# Antibody Fv changes at the surface of Q9LSS7

The surface that the binder covers on the target, the protein with UniProt accession Q9LSS7, consists mostly of loops, with a few helical residues. All structures and binding outcomes here come from computation, not measurement.

Target sequence: MGNTSDDDKILSYEDVVLRRSDLDILNGPIFLNDRVIEFYLSFLSTVHSSTTISLIPPSIAFWISNCPDTEYLKDFMKPLNLRDKDLLILPVNDNSNVEVAEGGLHWSLLVYYKEANTFVHHDSYMGVNRWSAKQLFKAVSPFVSNGDASYKECTDTPQQKNGYDCGVFLLATARVICEWFSSGGMKNRDELWFANVKETVPDLVNHLREEILALIKKLMSESVSK

Starting antibody Fv: VH: QVQLQESGPGLVKPSQTLSLTCSFSGFSLSTSGVGVGWIRQPSGKGLEWLAHIYWDDDKSYNPSLKSRLTISKDTSKNQVSLKITSVTAADTAVYFCARYPGSTFDYWGQGTLVTVSS VL: DIQMTQSTSSLSASVGDRVTITCRASQGISNYLSWYQQKPGKAVKLLIYAASSLQSGVPSRFSGSGSGTDYTLTISSLQQEDFATYFCQQSWSTPYTFGQGTKLEIK

Predicted structure:
């Protein structure tokens, strides 16, 4: 009795449809799914409503990395207008084991900052996504630069304390970087947002699941009143 | 170079408190995301995780032992300590400390043997 | 608690052999698995993290594979210095648990 109510739609937010099971994911000590990640990235996009920031959905970032057809990639990428962006936030997922549907693979974050012409990879689990991040870097770089962008692994990235919070680290890091950029940024090429991430993300990840859950509940209440 | 070294009493009598210290170099607990943990190994047996502590003083304990364990740090001395109360012969083991940047123990000490004997 | 099972407690092999050591988790751990090497009188050494990622300074003859509940450590061409005990460990959920170990002995 009542077993279908767990997948009921609870919220439509931008292009993301959340279901009741997505709330259960936030409450549990379990891996975040693509929908929760996409939802929060969409929320950050509205909060940092700048035409020069682009937060790329997980499914789009994965497709870009794995597109076999260069001509189709060009046609797909053109409407995204990435060359006009000053900051790109790209989720990285290691989907090399797509045949196993037991949960998400590891999440990390690739960030492009135009003023430094540099891609930076943040990985909360000892850089395990380095290969996947490099593939995404290679696919995106021609569309934001003349192919001469630098790639950097940030070795000071805060490390997760458990096996299931990599998605939370991804979102916390993205939020801190967006806040850094919207506050004018620092003009030290060797420092960028690294100190802010190092200082802020560890505390933020302790509360972010609760914040996202509260946000979803708030938006659900506002949706009903319309 | 990352190095960790355990020190402990060698012999402890039953019912007493075992105190262990991990002294390390090549990293600091002021670095975000880094922790230090304790693992033990009874003679001829497998490894058992005991506890770890992070740079921000967040702590995790093995639930089966939590009531007897206390982990603490002294960031200025680059030390992490573990206390185990009410020891018995079952606590006889080699005790290791190891660096824990999250999800794995990447550098370990040599271990120190602690024997609980009356 | 997640139980980690290494079904083989001891293996005998010769220098040059390909050796495979297996580890099974009682539930899916999403590749949050590490492999360690232990020799008497020496510090434990991390070999593989995240199921397949090679730790810096570890020879390329070591490799890790697997997914879900089933993981393997492979040594492609066994060397004299590889005779040791090998442990797997899950980092998916506390308590972080180790396999019982597989002792690799010279034949």
């Amino acid at each position: 009795m009542g077993n279908t109510s767990d997948d009921d739609k609870i919220l439509s937010y931008e292009d993301v449809v959340l279901r009741r099971s997505d709330l259960d994911i936030l409450n549990g000590p379990i891996f975040l799914n693509d929908r929760v990640i996409e939802f929060y990235l969409s929320f950050l996009s509205t909060v940092h409503s700048s035409t020069t920031i682009s937060l790329i959905p997980p499914s789009i970032a994965f497709w870009i990395s794995n597109c076999p057809d260069t001509e189709y990639l060009k046609d797909f990428m053109k409407p995204l207008n990435l060359r006009d962006k000053d900051l790109l936030i790209l989720p990285v997922n290691d989907n090399s084991n797509v045949e196993v549907a037991e949960g998400g693979l590891h999440w990390s974050l690739l960030v492009y900052y135009k003023e430094a012409n540099t891609f930076v990879h943040h990985d909360s689990y000892m850089g395990v996504n380095r290969w996947s991040a490099k593939q995404l870097f290679k696919a995106v770089s021609p569309f934001v630069s003349n192919g001469d962008a630098s790639y950097k692994e940030c070795t000071d990235t805060p490390q997760q304390k458990n096996g299931y919070d990599c998605g939370v680290f991804l979102l916390a890091t993205a939020r801190v970087i967006c806040e850094w950029f919207s506050s004018g940024g620092m003009k030290n090429r060797d420092e960028l947002w690294f100190a802010n991430v190092k200082e802020t993300v560890p505390d933020l990840v302790n509360h972010l699941r609760e914040e996202i859950l509260a946000l979803i509940k708030k938006l659900m209440s506002e949706s009903v009143s319309k | 170079q990352v190095q960790l070294q355990e020190s402990g009493p060698g012999l402890v009598k039953p019912s007493q408190t075992l105190s262990l210290t991990c002294s390390f170099s090549g990293f600091s607990l002021s670095t975000s995301g880094v922790g230090v943990g304790w693992i033990r190994q009874p003679s001829g047996k497998g490894l058992e995780w005991l506890a770890h502590i992070y740079w921000d003083d967040d702590k995790s304990y093995n639930p089966s032992l939590k009531s007897r364990l206390t982990i603490s740090k002294d960031t200025s001395k680059n030390q992490v300590s573990l206390k185990i109360t009410s020891v018995t012969a079952a606590d006889t083991a080699v005790y290791f400390c190891a660096r824990y940047p999250g999800s794995t123990f990447d550098y370990w000490g040599q271990g120190t043997l602690v024997t609980v004997s009356s | 608690d997640i139980q980690m099972t290494q079904s083989t407690s001891s293996l005998s092999a010769s220098v040059g052999d390909r050796v495979t050591i297996t580890c099974r988790a009682s539930q899916g751990i999403s590749n949050y698995l590490s492999w360690y090497q232990q020799k008497p009188g020496k510090a434990v050494k991390l070999l593989i993290y995240a199921a397949s990622s090679l730790q810096s300074g570890v020879p390329s003859r070591f490799s890790g594979s697997g997914s879900g509940t089933d993981y393997t450590l492979t040594i492609s061409s066994l060397q004299q210095e590889d005779f040791a005990t090998y442990f797997c460990q899950q980092s998916w959920s506390t308590p972080y648990t180790f396999g019982q170990g597989t002792k690799l002995e010279i034949k």

Numbering is sequential along each chain. Binder residues are marked heavy-chain or light-chain. The starting design has no reliable modelled position on the target.

## Trial 1: heavy-chain S103->N and light-chain W92->Y

These changes in CDR-H3 and CDR-L3 are predicted to be neutral. The variant fares as poorly as the start, and neither offers trustworthy contacts to compare.

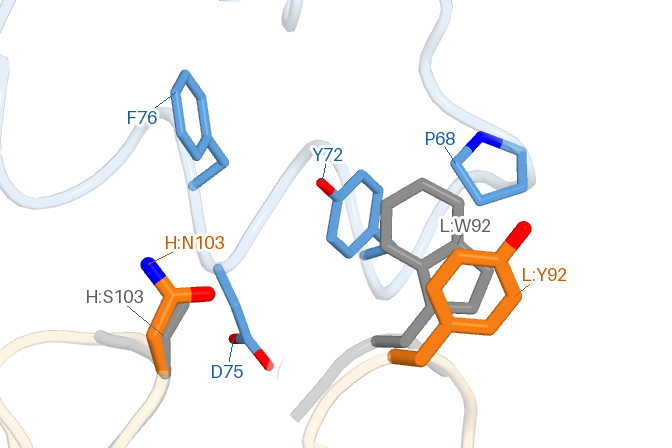
Light-chain W92->Y and heavy-chain S103->N (old side chains gray, new orange) appear with target P68, Y72, D75 and F76 (blue), the old binder overlaid on the new pose. The close-ups each come from a single predicted structure, whose polar contacts are dashed; the text goes by what most predictions agree on, which may be fewer bonds.

## Trial 2: heavy-chain K59->E and light-chain W92->Y

Pairing a CDR-H2 charge reversal with the same tyrosine brings no predicted gain or loss. Placement stays uncertain, and the start remains the running best.

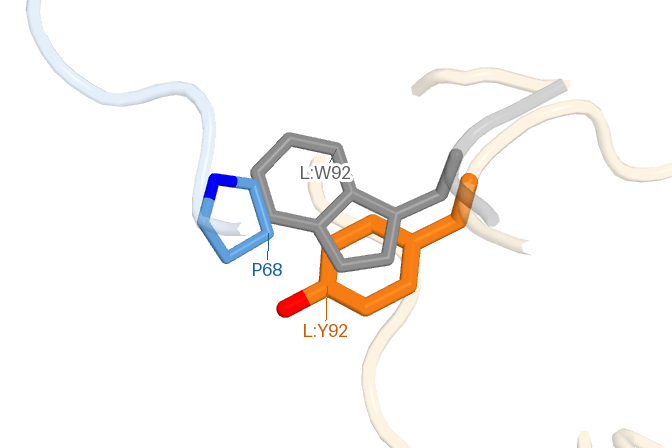
Light-chain W92->Y appears with target P68, the old binder overlaid on the new pose.

## Trial 3: heavy-chain H52->Y and light-chain A50->Y

Tyrosines in CDR-H2 and CDR-L2 are predicted to boost binding greatly, and both carry forward. A defined pose emerges: heavy-chain Y52 rests against target K161, while light-chain Y50 hydrogen-bonds to target D94 and lies against target Y125 and V128. The rings plausibly suit these nonpolar surfaces, including the lysine's hydrocarbon stem, but this trial cannot divide the credit.

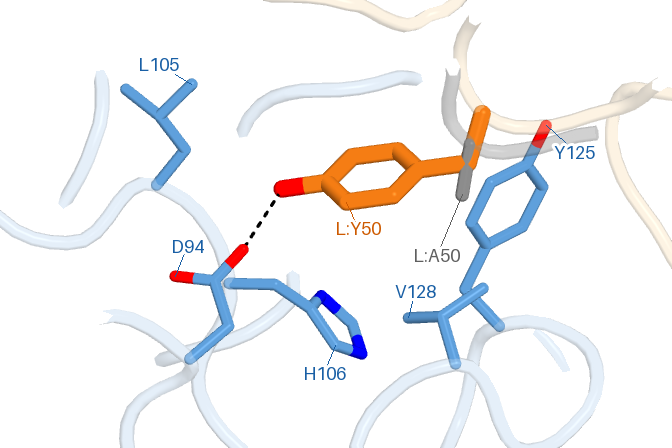
Light-chain A50->Y appears with target D94, Y125 and V128.

## Trial 4: heavy-chain Y52->E, light-chain Y50->A and W92->Y

Replacing these three aromatics gives a large predicted loss, with no dependable pose. Both newly gained rings disappear, as does light-chain W92, which packs against target F31, G163 and Y164. Glutamate's potential attraction to target K161 apparently cannot compensate.

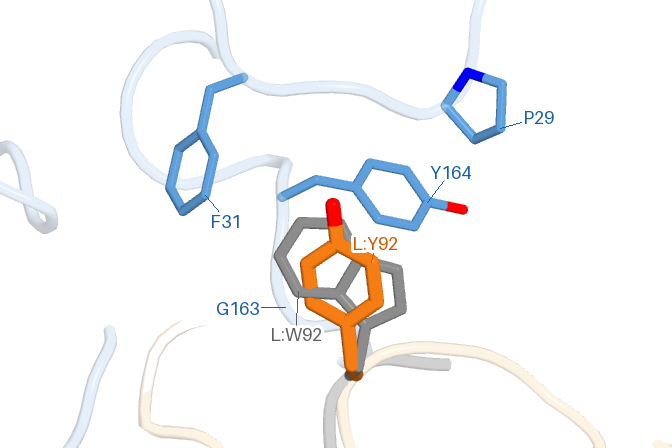
Light-chain W92->Y appears with target F31, G163 and Y164.

## Trial 5: heavy-chain Y52->H, light-chain S53->D and W92->Y

This combination is expected to be a much weaker binder, and its placement is unreliable. Light-chain S53 in CDR-L2 only grazes target V128, but a charge beside that nonpolar residue may be costly, as may removing the tyrosine against target K161.

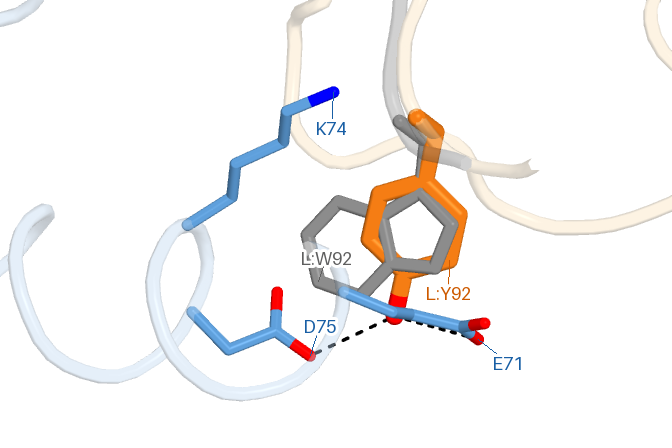
Light-chain W92->Y appears with target E71, K74 and D75, the old binder overlaid on the new pose.

## Trial 6: heavy-chain Y52->H, light-chain S30->Y and W92->Y

Together these changes are predicted to diminish binding sharply, leaving no clear pose. Light-chain S30 in CDR-L1 sits against target F31, where tyrosine may be too bulky, although the changes shared with trial 5 could also be responsible.

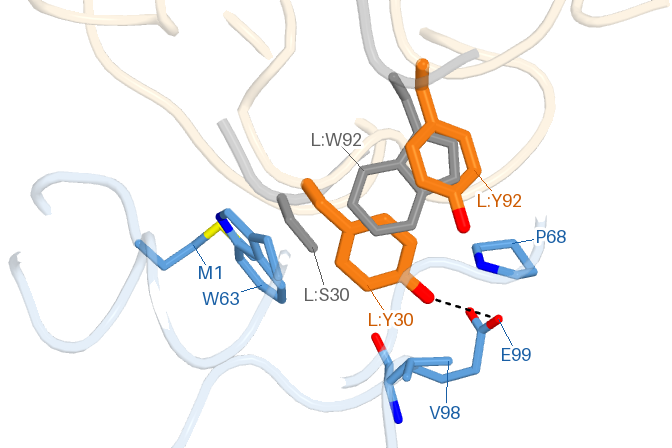
Light-chain S30->Y and W92->Y appear with target W63, P68 and V98, the old binder overlaid on the new pose.

## Trial 7: heavy-chain Y52->H and light-chain W92->Y

This pair alone is predicted to be strongly deleterious. It alters the rings facing target K161 and F31, and the pose again becomes uncertain. The third changes in trials 5 and 6 are therefore not needed to explain those losses.

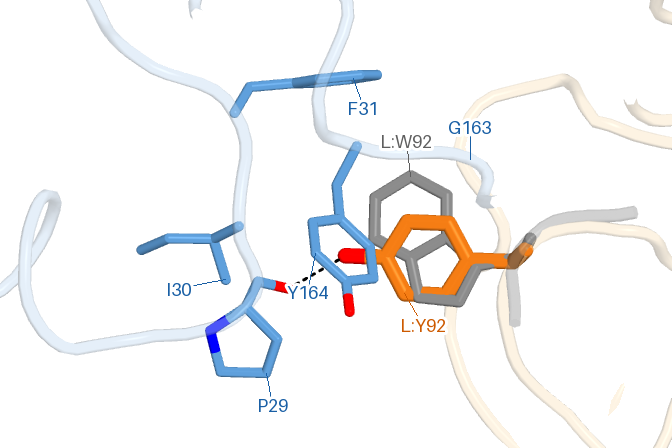
Light-chain W92->Y appears with target I30, F31, G163 and Y164.

## Trial 8: light-chain W92->Y

By itself, light-chain W92->Y is predicted to be beneficial and joins the running best. Tyrosine preserves the backbone-to-backbone hydrogen bond with target G163 and the packing against target G163 and Y164. Light-chain positions 30, 32 and 92 lose contact with target F31, and light-chain Y32 loses its hydrogen bond to target G163, so the contacts do not explain the gain.

Trial 7 differs from this design only by heavy-chain Y52->H, which isolates that reversion as damaging. Histidine probably covers target K161 less well.

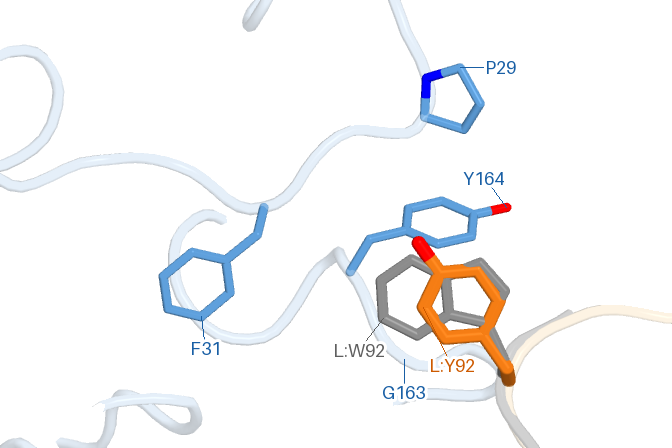
Light-chain W92->Y appears with target P29, F31, G163 and Y164.

## Trial 9: heavy-chain S60->Y and G102->A, light-chain G28->R

Enlarging these three residues produces a large predicted loss and an unresolved pose. Beforehand, heavy-chain G102 in CDR-H3 brushes target Y125, Q159 and Q160, while the other two make no consistent contact. These contacts identify no culprit.

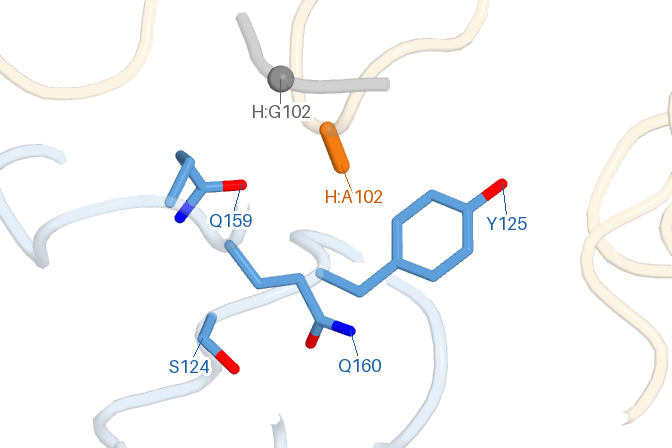
Heavy-chain G102->A appears with target Y125, Q159 and Q160.

## Trial 10: heavy-chain S32->N and G33->S, light-chain S30->T

A slight predicted gain follows these CDR-H1 and CDR-L1 changes, and all three carry forward. Unlike the glycine, heavy-chain S33 engages target D156, hydrogen-bonding to its side chain and backbone. A hydroxyl suits this acidic partner and may explain the gain. Heavy-chain N32 only skims target D156, and light-chain T30 keeps a faint contact with target L105 while adding one with G163.

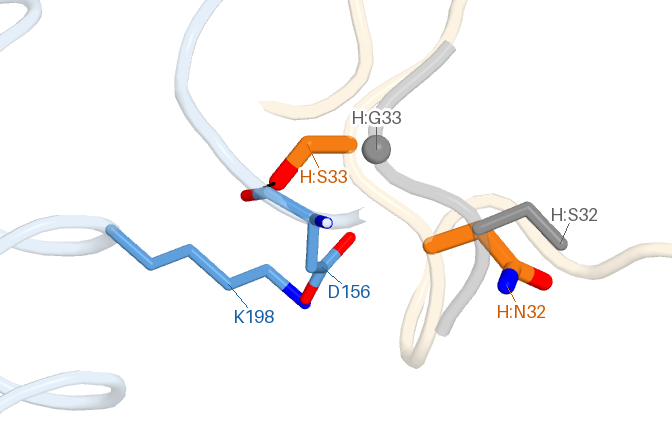
Heavy-chain G33->S and S32->N appear with target D156 and K198.

## Trial 11: heavy-chain Y54->E and P101->G, light-chain Y96->Q

This variant is expected to be a far weaker binder and cannot be placed reliably. In the running best, heavy-chain Y54 lies against target K161 and hydrogen-bonds to the target Q159 backbone, heavy-chain P101 meets target M126, and light-chain Y96 hydrogen-bonds to the target K161 backbone. Losing two rings and loosening CDR-H3 could each contribute.

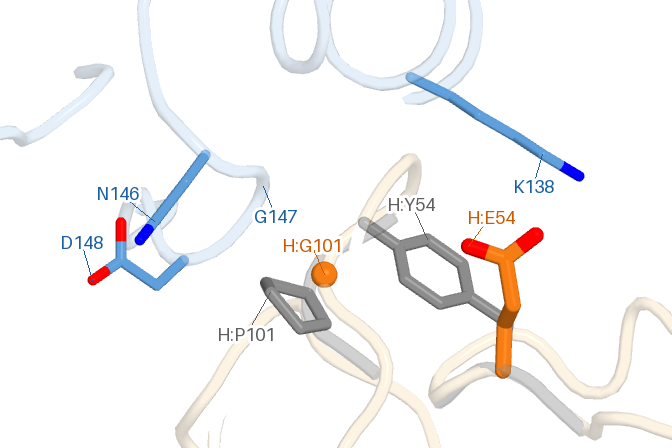
Heavy-chain Y54->E and P101->G appear with target K138, N146 and D148, the old binder overlaid on the new pose.

## Trial 12: heavy-chain N32->S and G102->A, light-chain G28->R, N31->T and S93->N

These five changes are predicted to boost binding slightly, and all are kept. Heavy-chain A102 packs against target Y125 and M126, firming up glycine's faint contacts, and light-chain R28 reaches target E102. Light-chain T31 loses the asparagine's contact with target L105, while heavy-chain S32 and light-chain N93 remain marginal.

Elsewhere, heavy-chain S103 and light-chain S91 gain hydrogen bonds to target Y125, while two to the target backbone at Q159 and Q160 disappear. Since two changes from trial 9 are tolerated here, heavy-chain S60->Y may explain that earlier loss, although the surrounding sequences differ.

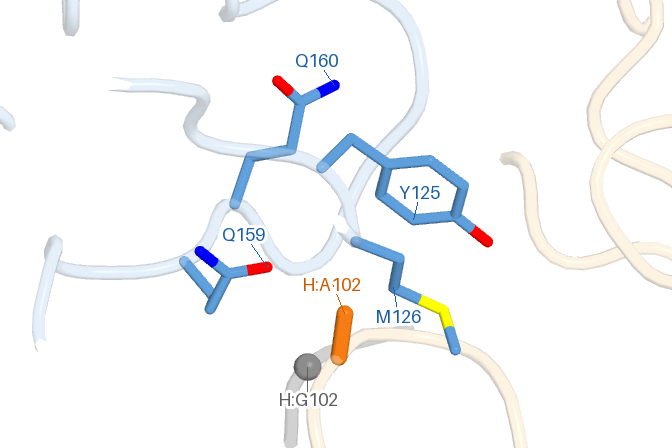
Heavy-chain G102->A appears with target Y125, M126, Q159 and Q160.

## Trial 13: light-chain Y32->S

This single CDR-L1 change is predicted to be strongly deleterious, leaving no dependable pose. The tyrosine packs against target Y125 and G163 and hydrogen-bonds to target Q160. Serine retains a hydroxyl but probably lacks the reach and surface for either role.

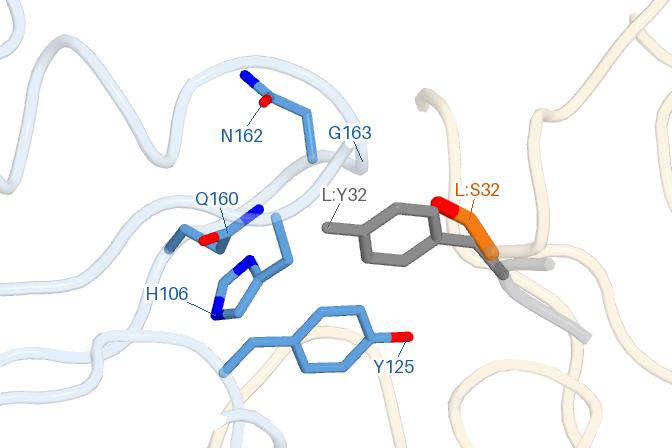
Light-chain Y32->S appears with target Y125, Q160 and G163.

## Trial 14: light-chain S34->A and T94->E

The pair is predicted to be roughly neutral and is not kept. Light-chain position 34 makes no lasting target contact either way, and light-chain E94 gains only a glancing one with target K161, without a salt bridge. Heavy-chain A102 and T104 trade packing against target M126 for hydrogen bonds to target Y125, perhaps an even exchange.

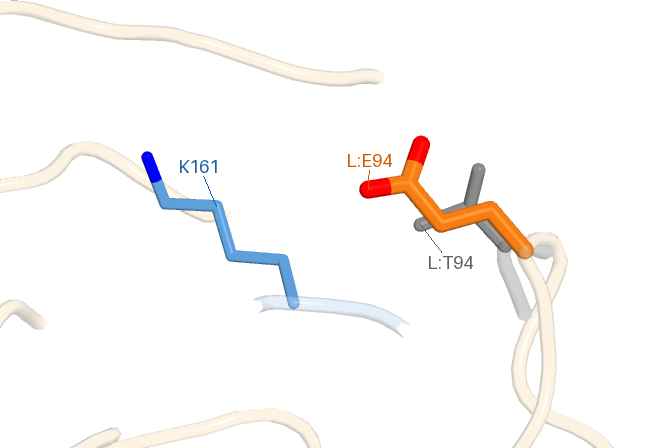
Light-chain T94->E appears with target K161.

## Trial 15: heavy-chain D57->K, light-chain T31->H and S34->A

This variant is expected to be a stronger binder and becomes the running best. Light-chain H31 restores packing against target L105, plausibly because its ring reaches further than threonine. The other two positions lack steady target contacts before and after. Heavy-chain T104 again gains a hydrogen bond to target Y125. That bond and light-chain A34 also occur in the neutral trial 14, making the histidine a likely but unproven contributor.

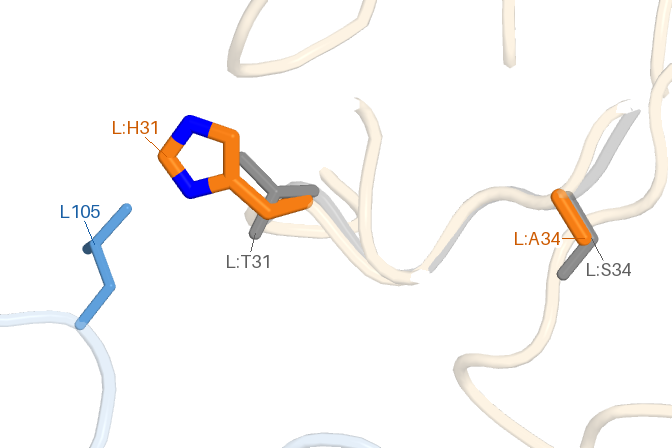
Light-chain T31->H and S34->A appear with target L105.

## The final design and the target's preferences

Trial 15 gives the best design overall, with a confidently modelled interface and a large predicted gain over the start. It carries heavy-chain G33->S, H52->Y, D57->K and G102->A, and light-chain G28->R, S30->T, N31->H, S34->A, A50->Y, W92->Y and S93->N.

Final sequence: VH: QVQLQESGPGLVKPSQTLSLTCSFSGFSLSTSSVGVGWIRQPSGKGLEWLAYIYWDKDKSYNPSLKSRLTISKDTSKNQVSLKITSVTAADTAVYFCARYPASTFDYWGQGTLVTVSS VL: DIQMTQSTSSLSASVGDRVTITCRASQRITHYLAWYQQKPGKAVKLLIYYASSLQSGVPSRFSGSGSGTDYTLTISSLQQEDFATYFCQQSYNTPYTFGQGTKLEIK

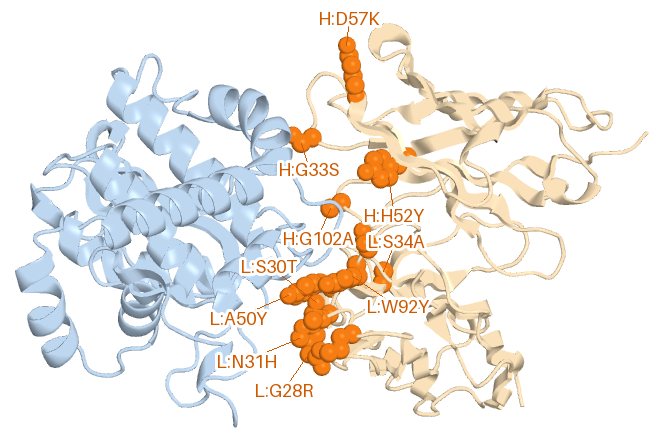
The whole final complex shows the target in pale blue, the binder in pale orange and side chains differing from the start as orange spheres.

The predictions favor tyrosines around two patches. Target K161 is surrounded by heavy-chain Y52, Y54 and Y100, with a salt bridge from heavy-chain D58 and a hydrogen bond to its backbone from light-chain Y96. Target Y125, M126 and V128 take light-chain Y32, Y49 and Y50, plus compact, nonpolar heavy-chain P101 and A102.

Small hydroxyl side chains supply hydrogen bonds: heavy-chain S103 and T104 and light-chain S91 to target Y125, and heavy-chain S33 to target D156. Tyrosine is preferred over tryptophan at light-chain 92, beside target G163 and Y164, and histidine at light-chain 31 appears to suit target L105.

The predictions most clearly disfavor histidine at heavy-chain 52 and serine at light-chain 32. They also argue against combining heavy-chain Y54->E and P101->G with light-chain Y96->Q and, less certainly, against tyrosine at heavy-chain 60.